# Side-chain swaps in a nanobody against an Actinomadura DUF222 protein

The target is a DUF222 domain-containing protein from Actinomadura.

Target sequence: MAQAETQPPDSDPHLADELKNEAADWLVGLALRCDDRGYVERWCLRIGNGLPPGHPLLGLSALCVGHLSRRFGVVSDEARALVEELAARCERDPSDVDGNALSGLEDVHSYAPRRP

Starting nanobody, numbered sequentially rather than by an antibody scheme: QVQLAETGGGLVQPGGARTLSCAASESISSIALLGWYRQAPGKPRELVAEIYNNDSTYYGDSLKGRFTISRDNAANTVNLQMNNLAPEDTALYYCNAQEMVGFRFYAYWGQGTQVTVSS

All structures and binding effects here are predictions from modeled interfaces, not measurements.

## Y to N at position 52, R to S at 104, F to W at 105

With these three swaps, predicted binding gets much worse. In the starting binder, Y52 of CDR2 rests against target L45, R46 and N49, while in CDR3, R104 touches target L19 and F105 meets target W43 and I47. The variant cannot be placed reliably on the target, so its contacts cannot tell us which swap hurts. The starting design remains the incumbent, the best so far.

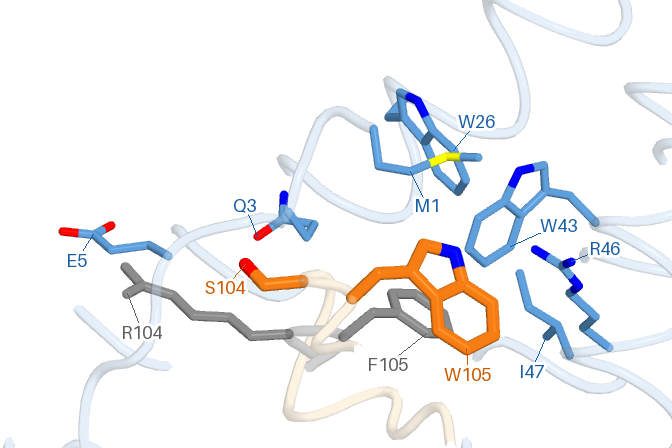
F to W at 105 and R to S at 104, overlaid on the earlier pose, with old side chains gray, new ones orange and target residues, including W26, W43 and I47, blue. Only one of the repeated predictions is pictured each time, with dashes for its possible hydrogen bonds; the discussion ignores those that don't recur across predictions.

## A to V at position 32, L to F at 33

The modeled complex suggests that this CDR1 pair tightens binding. Binder V32 keeps alanine's contact with target G50 and adds L51, while F33 keeps leucine's contact with target R46 and adds W43. The pose shifts, and binder F103 forms a backbone hydrogen bond with target A23 while leaving L19. The larger nonpolar side chains probably fill space better, though neither is tested alone. Both are carried forward.

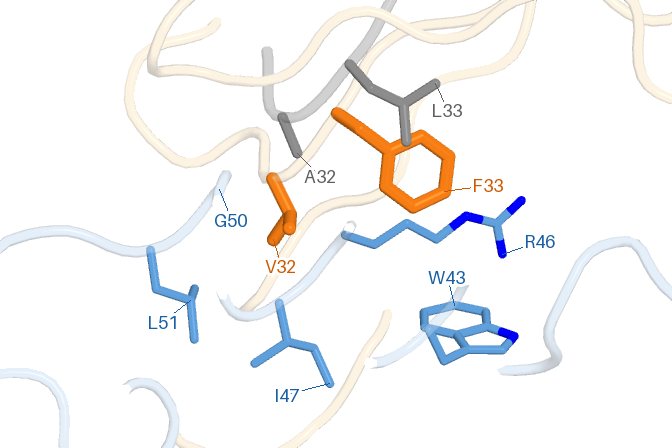
A to V at 32 and L to F at 33, beside target W43, R46, G50 and L51.

## F to Q at position 33, Y to D at 58

This variant brings no real predicted change from the incumbent. Binder Q33 gives up the ring's contact with target W43 but hydrogen-bonds to R46. In CDR2, D58 keeps tyrosine's contact with target L45, loses R42 and puts a negative charge near target E78. Gains and losses may cancel as the binder resettles. Neither swap is kept.

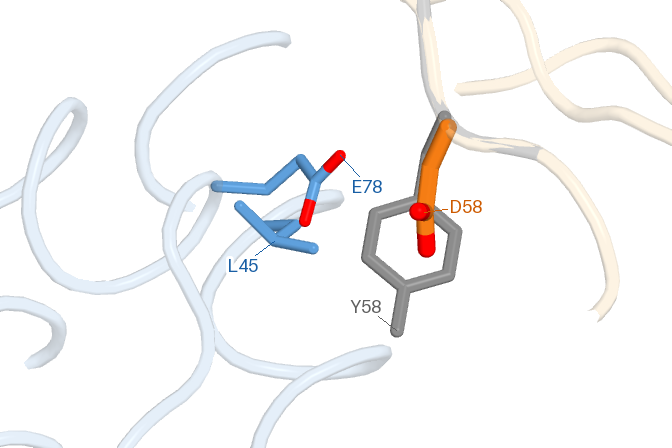
Y to D at 58 near target L45 and E78, with the old binder overlaid on the new pose.

## N to R at position 53

Against the incumbent, arginine at this CDR2 position is predicted to be better. Binder N53 touches target G50 and hydrogen-bonds to its backbone. R53 gives up that bond but stretches along target G50, L51 and P52. No salt bridge appears, so the benefit probably comes from the long side chain covering more of this loop. R53 joins the incumbent.

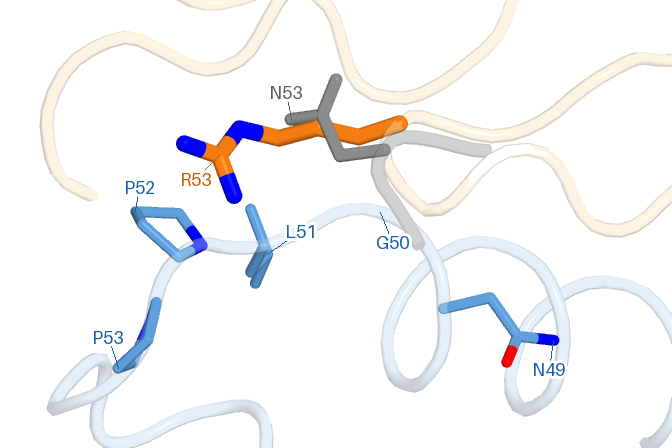
N to R at 53, beside target G50, L51 and P52.

## F to L at position 103, R to N at 104, A to L at 107

When it comes to these CDR3 swaps, predicted binding gets far worse. Binder F103 lies against target H55, P56 and L57 and bonds to the A23 backbone, whereas L103 keeps only L57. Binder R104 hydrogen-bonds to target K20 and N21, but N104 merely grazes L19. Position 107 offers little contact either way. The loop seems to lose its hold as the pose moves, and the incumbent stays.

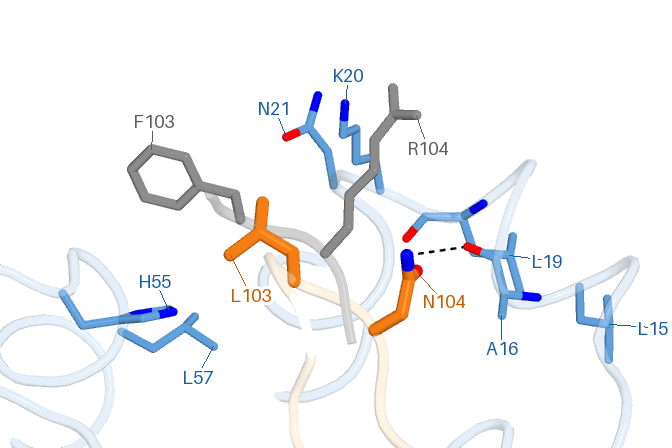
F to L at 103 and R to N at 104, with target L19, K20, N21, H55 and L57.

## R to N at position 53, F to M at 103, A to D at 107

The model suggests that this combination greatly loosens binding. Binder N53 retreats to target G50 alone, undoing an earlier gain. M103 keeps target A23 and L57 but loses H55 and P56, while D107, like the alanine before it, only skims the target. The reversal at 53 is a likely contributor, although the effects cannot be separated. Nothing is carried forward.

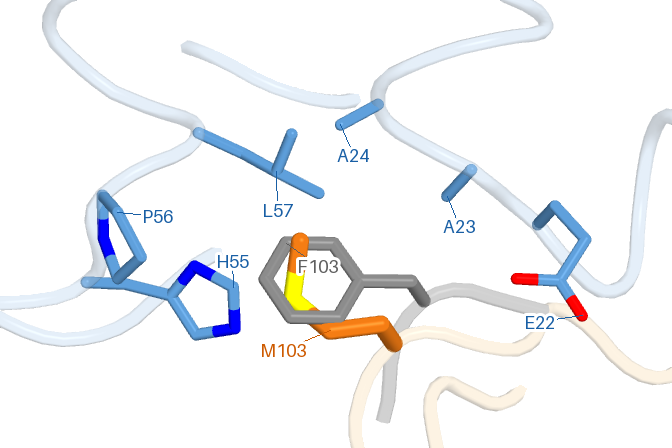
F to M at 103, with target A23, H55, P56 and L57.

## V to W at position 32, N to S at 54

This pair is a large predicted regression from the incumbent. Where binder V32 touches only target G50, W32 also reaches W43, R46, I47 and L51. In CDR2, S54 keeps the backbone pairing with target N49, but its other hydrogen bond now goes to that residue's backbone.

The richer contacts do not explain the loss. The pose shifts and binder F105 leaves target I47, so tryptophan may be crowding a neighbor. Both swaps are dropped.

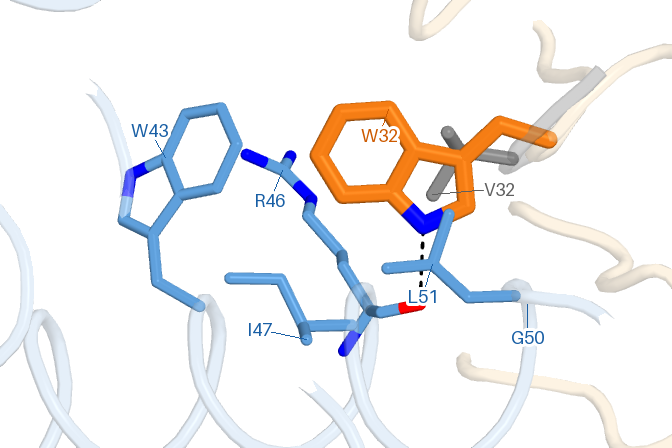
V to W at 32 among target W43, R46, I47, G50 and L51, with the old binder overlaid on the new pose.

## S to R at position 56, F to M at 103

Compared with the incumbent, the prediction here is better. Binder S56 in CDR2 hardly reaches target N49, whereas R56 hydrogen-bonds to it and forms a salt bridge with E85 on a target helix. Binder M103 exchanges target H55 for E22 while keeping P56, L57 and the A23 backbone bond. The new charge pair is a plausible cause, but the swaps share the credit and both are kept.

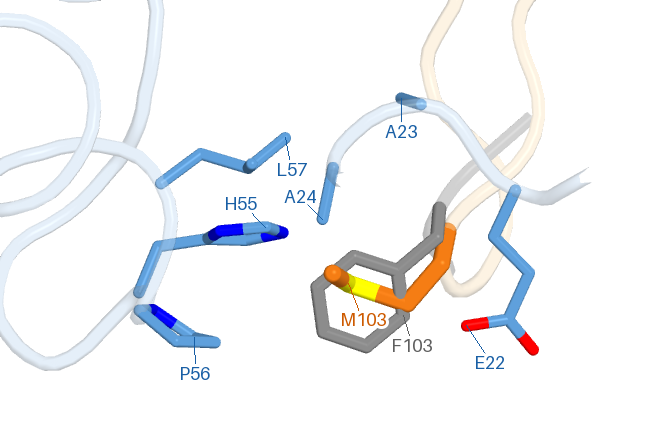
F to M at 103, beside target E22, A23, H55, P56 and L57.

## R to N at position 53, Y to L at 58

With these two swaps, modeled binding gets much worse. Shortening binder R53 again gives up target L51 and P52. Binder L58 keeps tyrosine's contact with target R42 and adds L45, but the pose moves and binder R56 loses its hydrogen bond to target N49. This fits a need for reach at 53, without clearing leucine of blame. The incumbent stands.

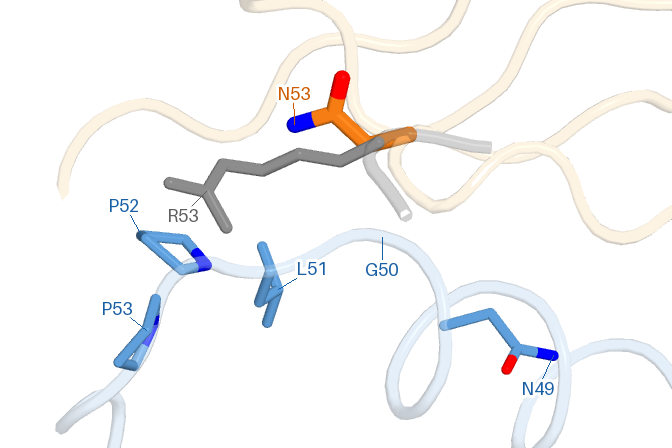
R to N at 53, near target N49, G50, L51 and P52.

## E to R at position 99

The modeled complex suggests that this CDR3 charge reversal leaves binding about the same. Neither side chain holds a lasting contact with the target, which probably explains the tolerance. Binder W109 slips off target P9 at no evident cost. The incumbent keeps E99.

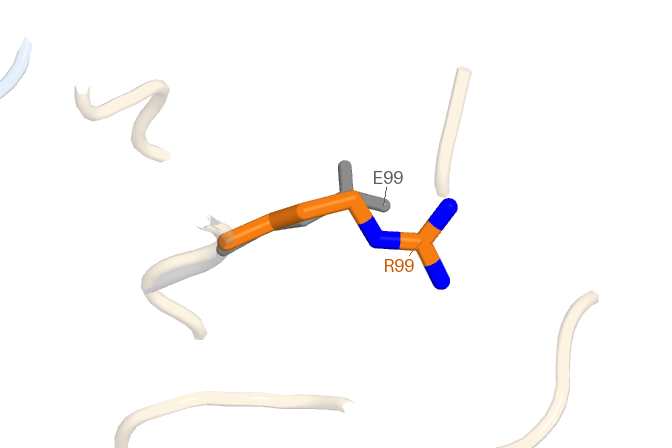
E to R at 99, with no target residue near enough to draw.

## Y to N at position 52, Y to Q at 58, A to Q at 107

This variant marks a steep predicted step back. In the incumbent, Y52 hydrogen-bonds to target R42 and lies against R46 and N49, binder Y58 also meets R42, and A107 is peripheral. No trustworthy binding arrangement emerges after the swaps. Removing both rings may strip CDR2 of the surface it presents to the target helix. The variant is discarded.

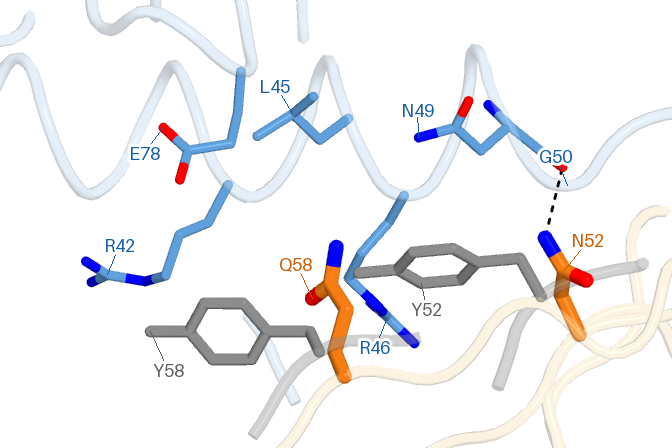
Y to N at 52 and Y to Q at 58, with target R42, L45, R46 and N49.

## E to D at position 50, Y to N at 52, Y to F at 106

Set against the incumbent, this trio is computed to be far worse. Binder E50 in CDR2 forms a salt bridge with target R46, which the shorter aspartate might struggle to reach, while Y106 only brushes target A4. Again the model finds no convincing placement. Each variant with N52 has ended this way, which points to the lost tyrosine, though always alongside other swaps. The incumbent is unchanged.

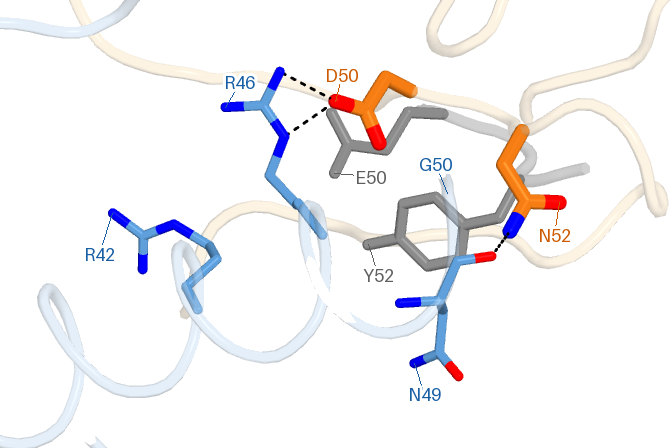
Y to N at 52 and E to D at 50, near target R42, R46 and N49.

## L to M at position 34, Y to G at 58, M to L at 100

With this set of swaps, predicted binding gets better. Binder position 34 has no stable target contact before or after. G58 only grazes target R42, where tyrosine rested, and L100 in CDR3 keeps target L51 but loses A23 and L57.

Those contacts do not explain the gain. It may come from the shifted pose, in which binder M103 reaches target A24 and R56 lies against target N49 instead of hydrogen-bonding to it. All three swaps enter the incumbent.

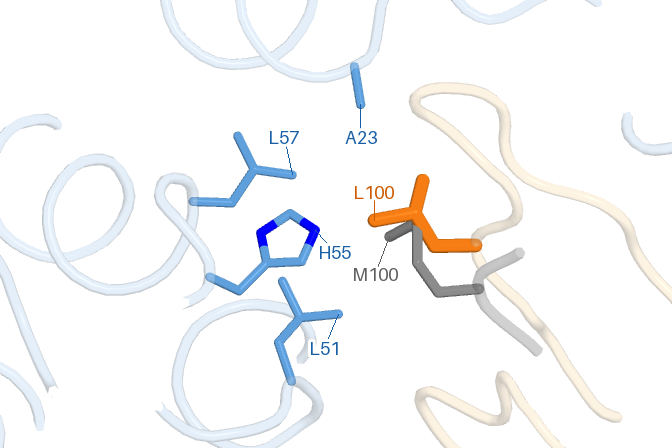
M to L at 100, with target A23, L51, H55 and L57.

## Y to T at position 52

The model suggests that threonine here loosens binding. Binder Y52 spans target L45, R46 and N49, while T52 reaches only N49, hydrogen-bonding to its backbone. Binder R56 also switches its salt bridge from target E85 to E78. This lone swap supports the idea that the ring's broad coverage of the helix is worth more than a small polar contact. Y52 stays.

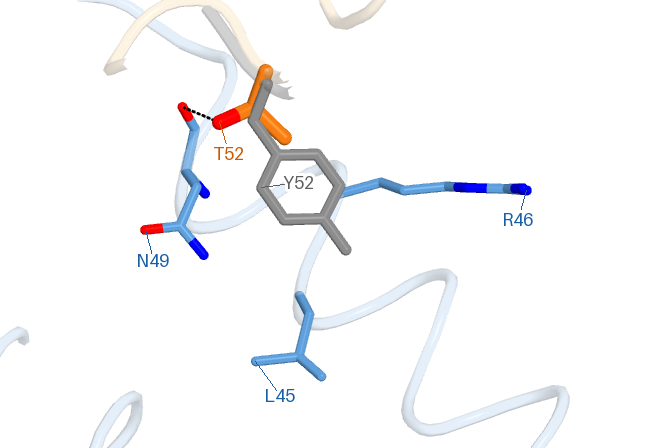
Y to T at 52, beside target L45, R46 and N49.

## Y to K at position 59

Lysine at this CDR2 position amounts to no appreciable predicted change. Both binder Y59 and K59 make only glancing contact with target R42, so the site is probably too peripheral for a ring or a charge to matter. The incumbent keeps Y59.

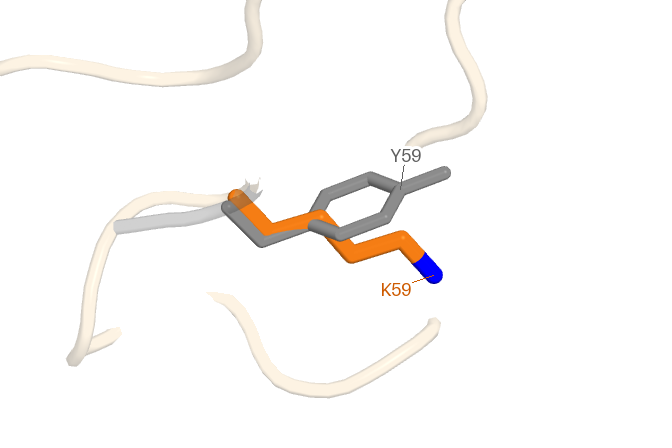
Y to K at 59, with no target residue close enough to show.

## I to L at position 31, F to W at 33

Versus the incumbent, this CDR1 pair is predicted to be much worse. Binder position 31 loses a faint touch on target G50, and W33 meets the same target W43 and R46 as phenylalanine. The pose shifts, adding some contacts but pulling binder R53 off target P52 and M103 off target A24. The bigger ring may fit poorly, though the contacts leave the cause unclear. Neither swap is kept.

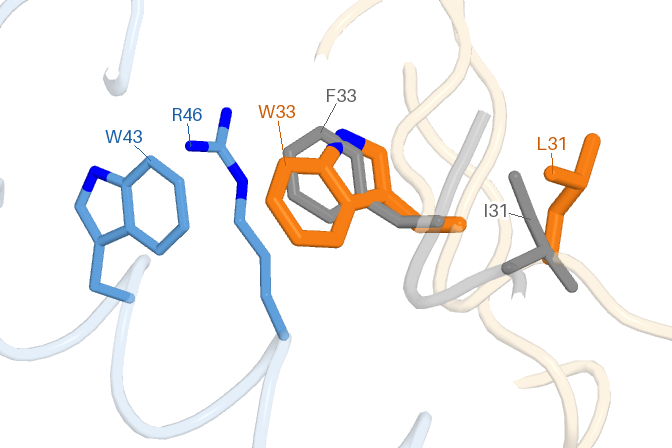
F to W at 33 and I to L at 31, with target W43 and R46.

## V to N at position 32, F to Y at 33, M to F at 103

As for these swaps, predicted binding gets far worse. Binder N32 replaces valine's nonpolar contact at target G50 with a hydrogen bond to its backbone. Y33 hydrogen-bonds to target R46 but loses W43, and F103 gains target H55 and P56 while losing A24. Polar groups in CDR1 may cost more to pull out of water than their bonds repay, though 103 could also contribute. The incumbent holds.

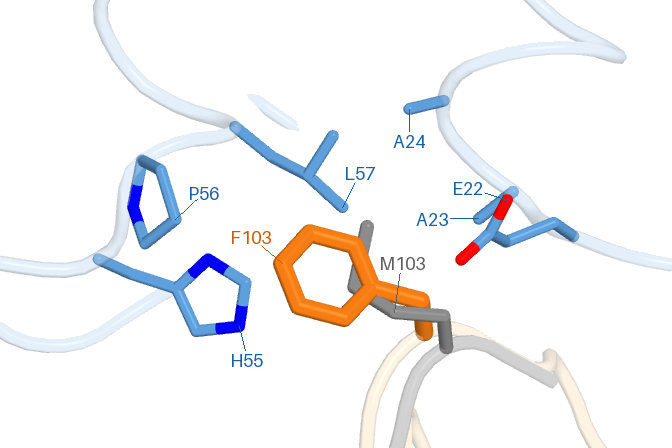
M to F at 103, among target E22, A23, A24, H55, P56 and L57.

## The final design and what the predictions favor

The best design overall: QVQLAETGGGLVQPGGARTLSCAASESISSIVFMGWYRQAPGKPRELVAEIYRNDRTGYGDSLKGRFTISRDNAANTVNLQMNNLAPEDTALYYCNAQELVGMRFYAYWGQGTQVTVSS

It differs from the start by V32, F33, M34, R53, R56, G58, L100 and M103. It is predicted to bind far better, and its interface is modeled with confidence.

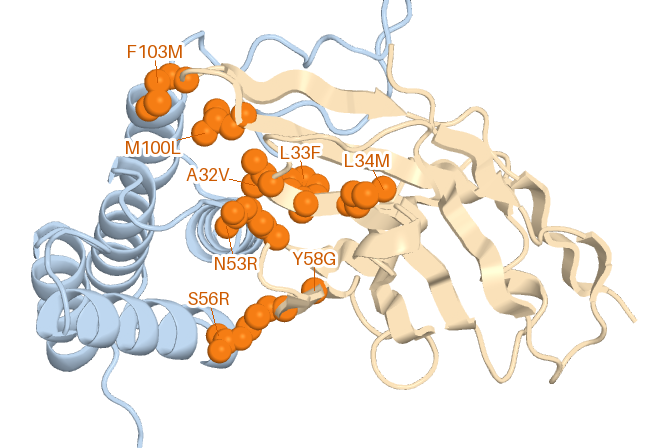
The whole final complex, with the target pale blue, the binder pale orange and side chains that differ from the start as orange spheres.

Along the target helix from R42 to N49, the predictions favor aromatic binder residues: F33 on W43 and R46, Y52 across L45, R46 and N49, and F105 in a nonpolar patch that includes W26, W43 and I47. Polar partners complete the fit, with binder E50 forming salt bridges to target R42 and R46, framework Y37 hydrogen-bonding to R46, and N54 pairing with target N49.

Around that core, the models favor a long arginine at 53 over the target's G50 to P52 loop, and another at 56 within reach of target E85. In CDR3, the preferred design puts L100 on target L51, M103 against target L57 with a backbone bond to A23, and R104 in a salt bridge with target E18.

The predictions argue against small polar residues at 52 and against shortening R53. More tentatively, since the swaps come in groups, they disfavor tryptophan at 32 or 33, making both those positions polar, and trimming 103 and 104 together. The ring at 58 appears dispensable, and the charge changes tried at 59 and 99 offer no predicted gain.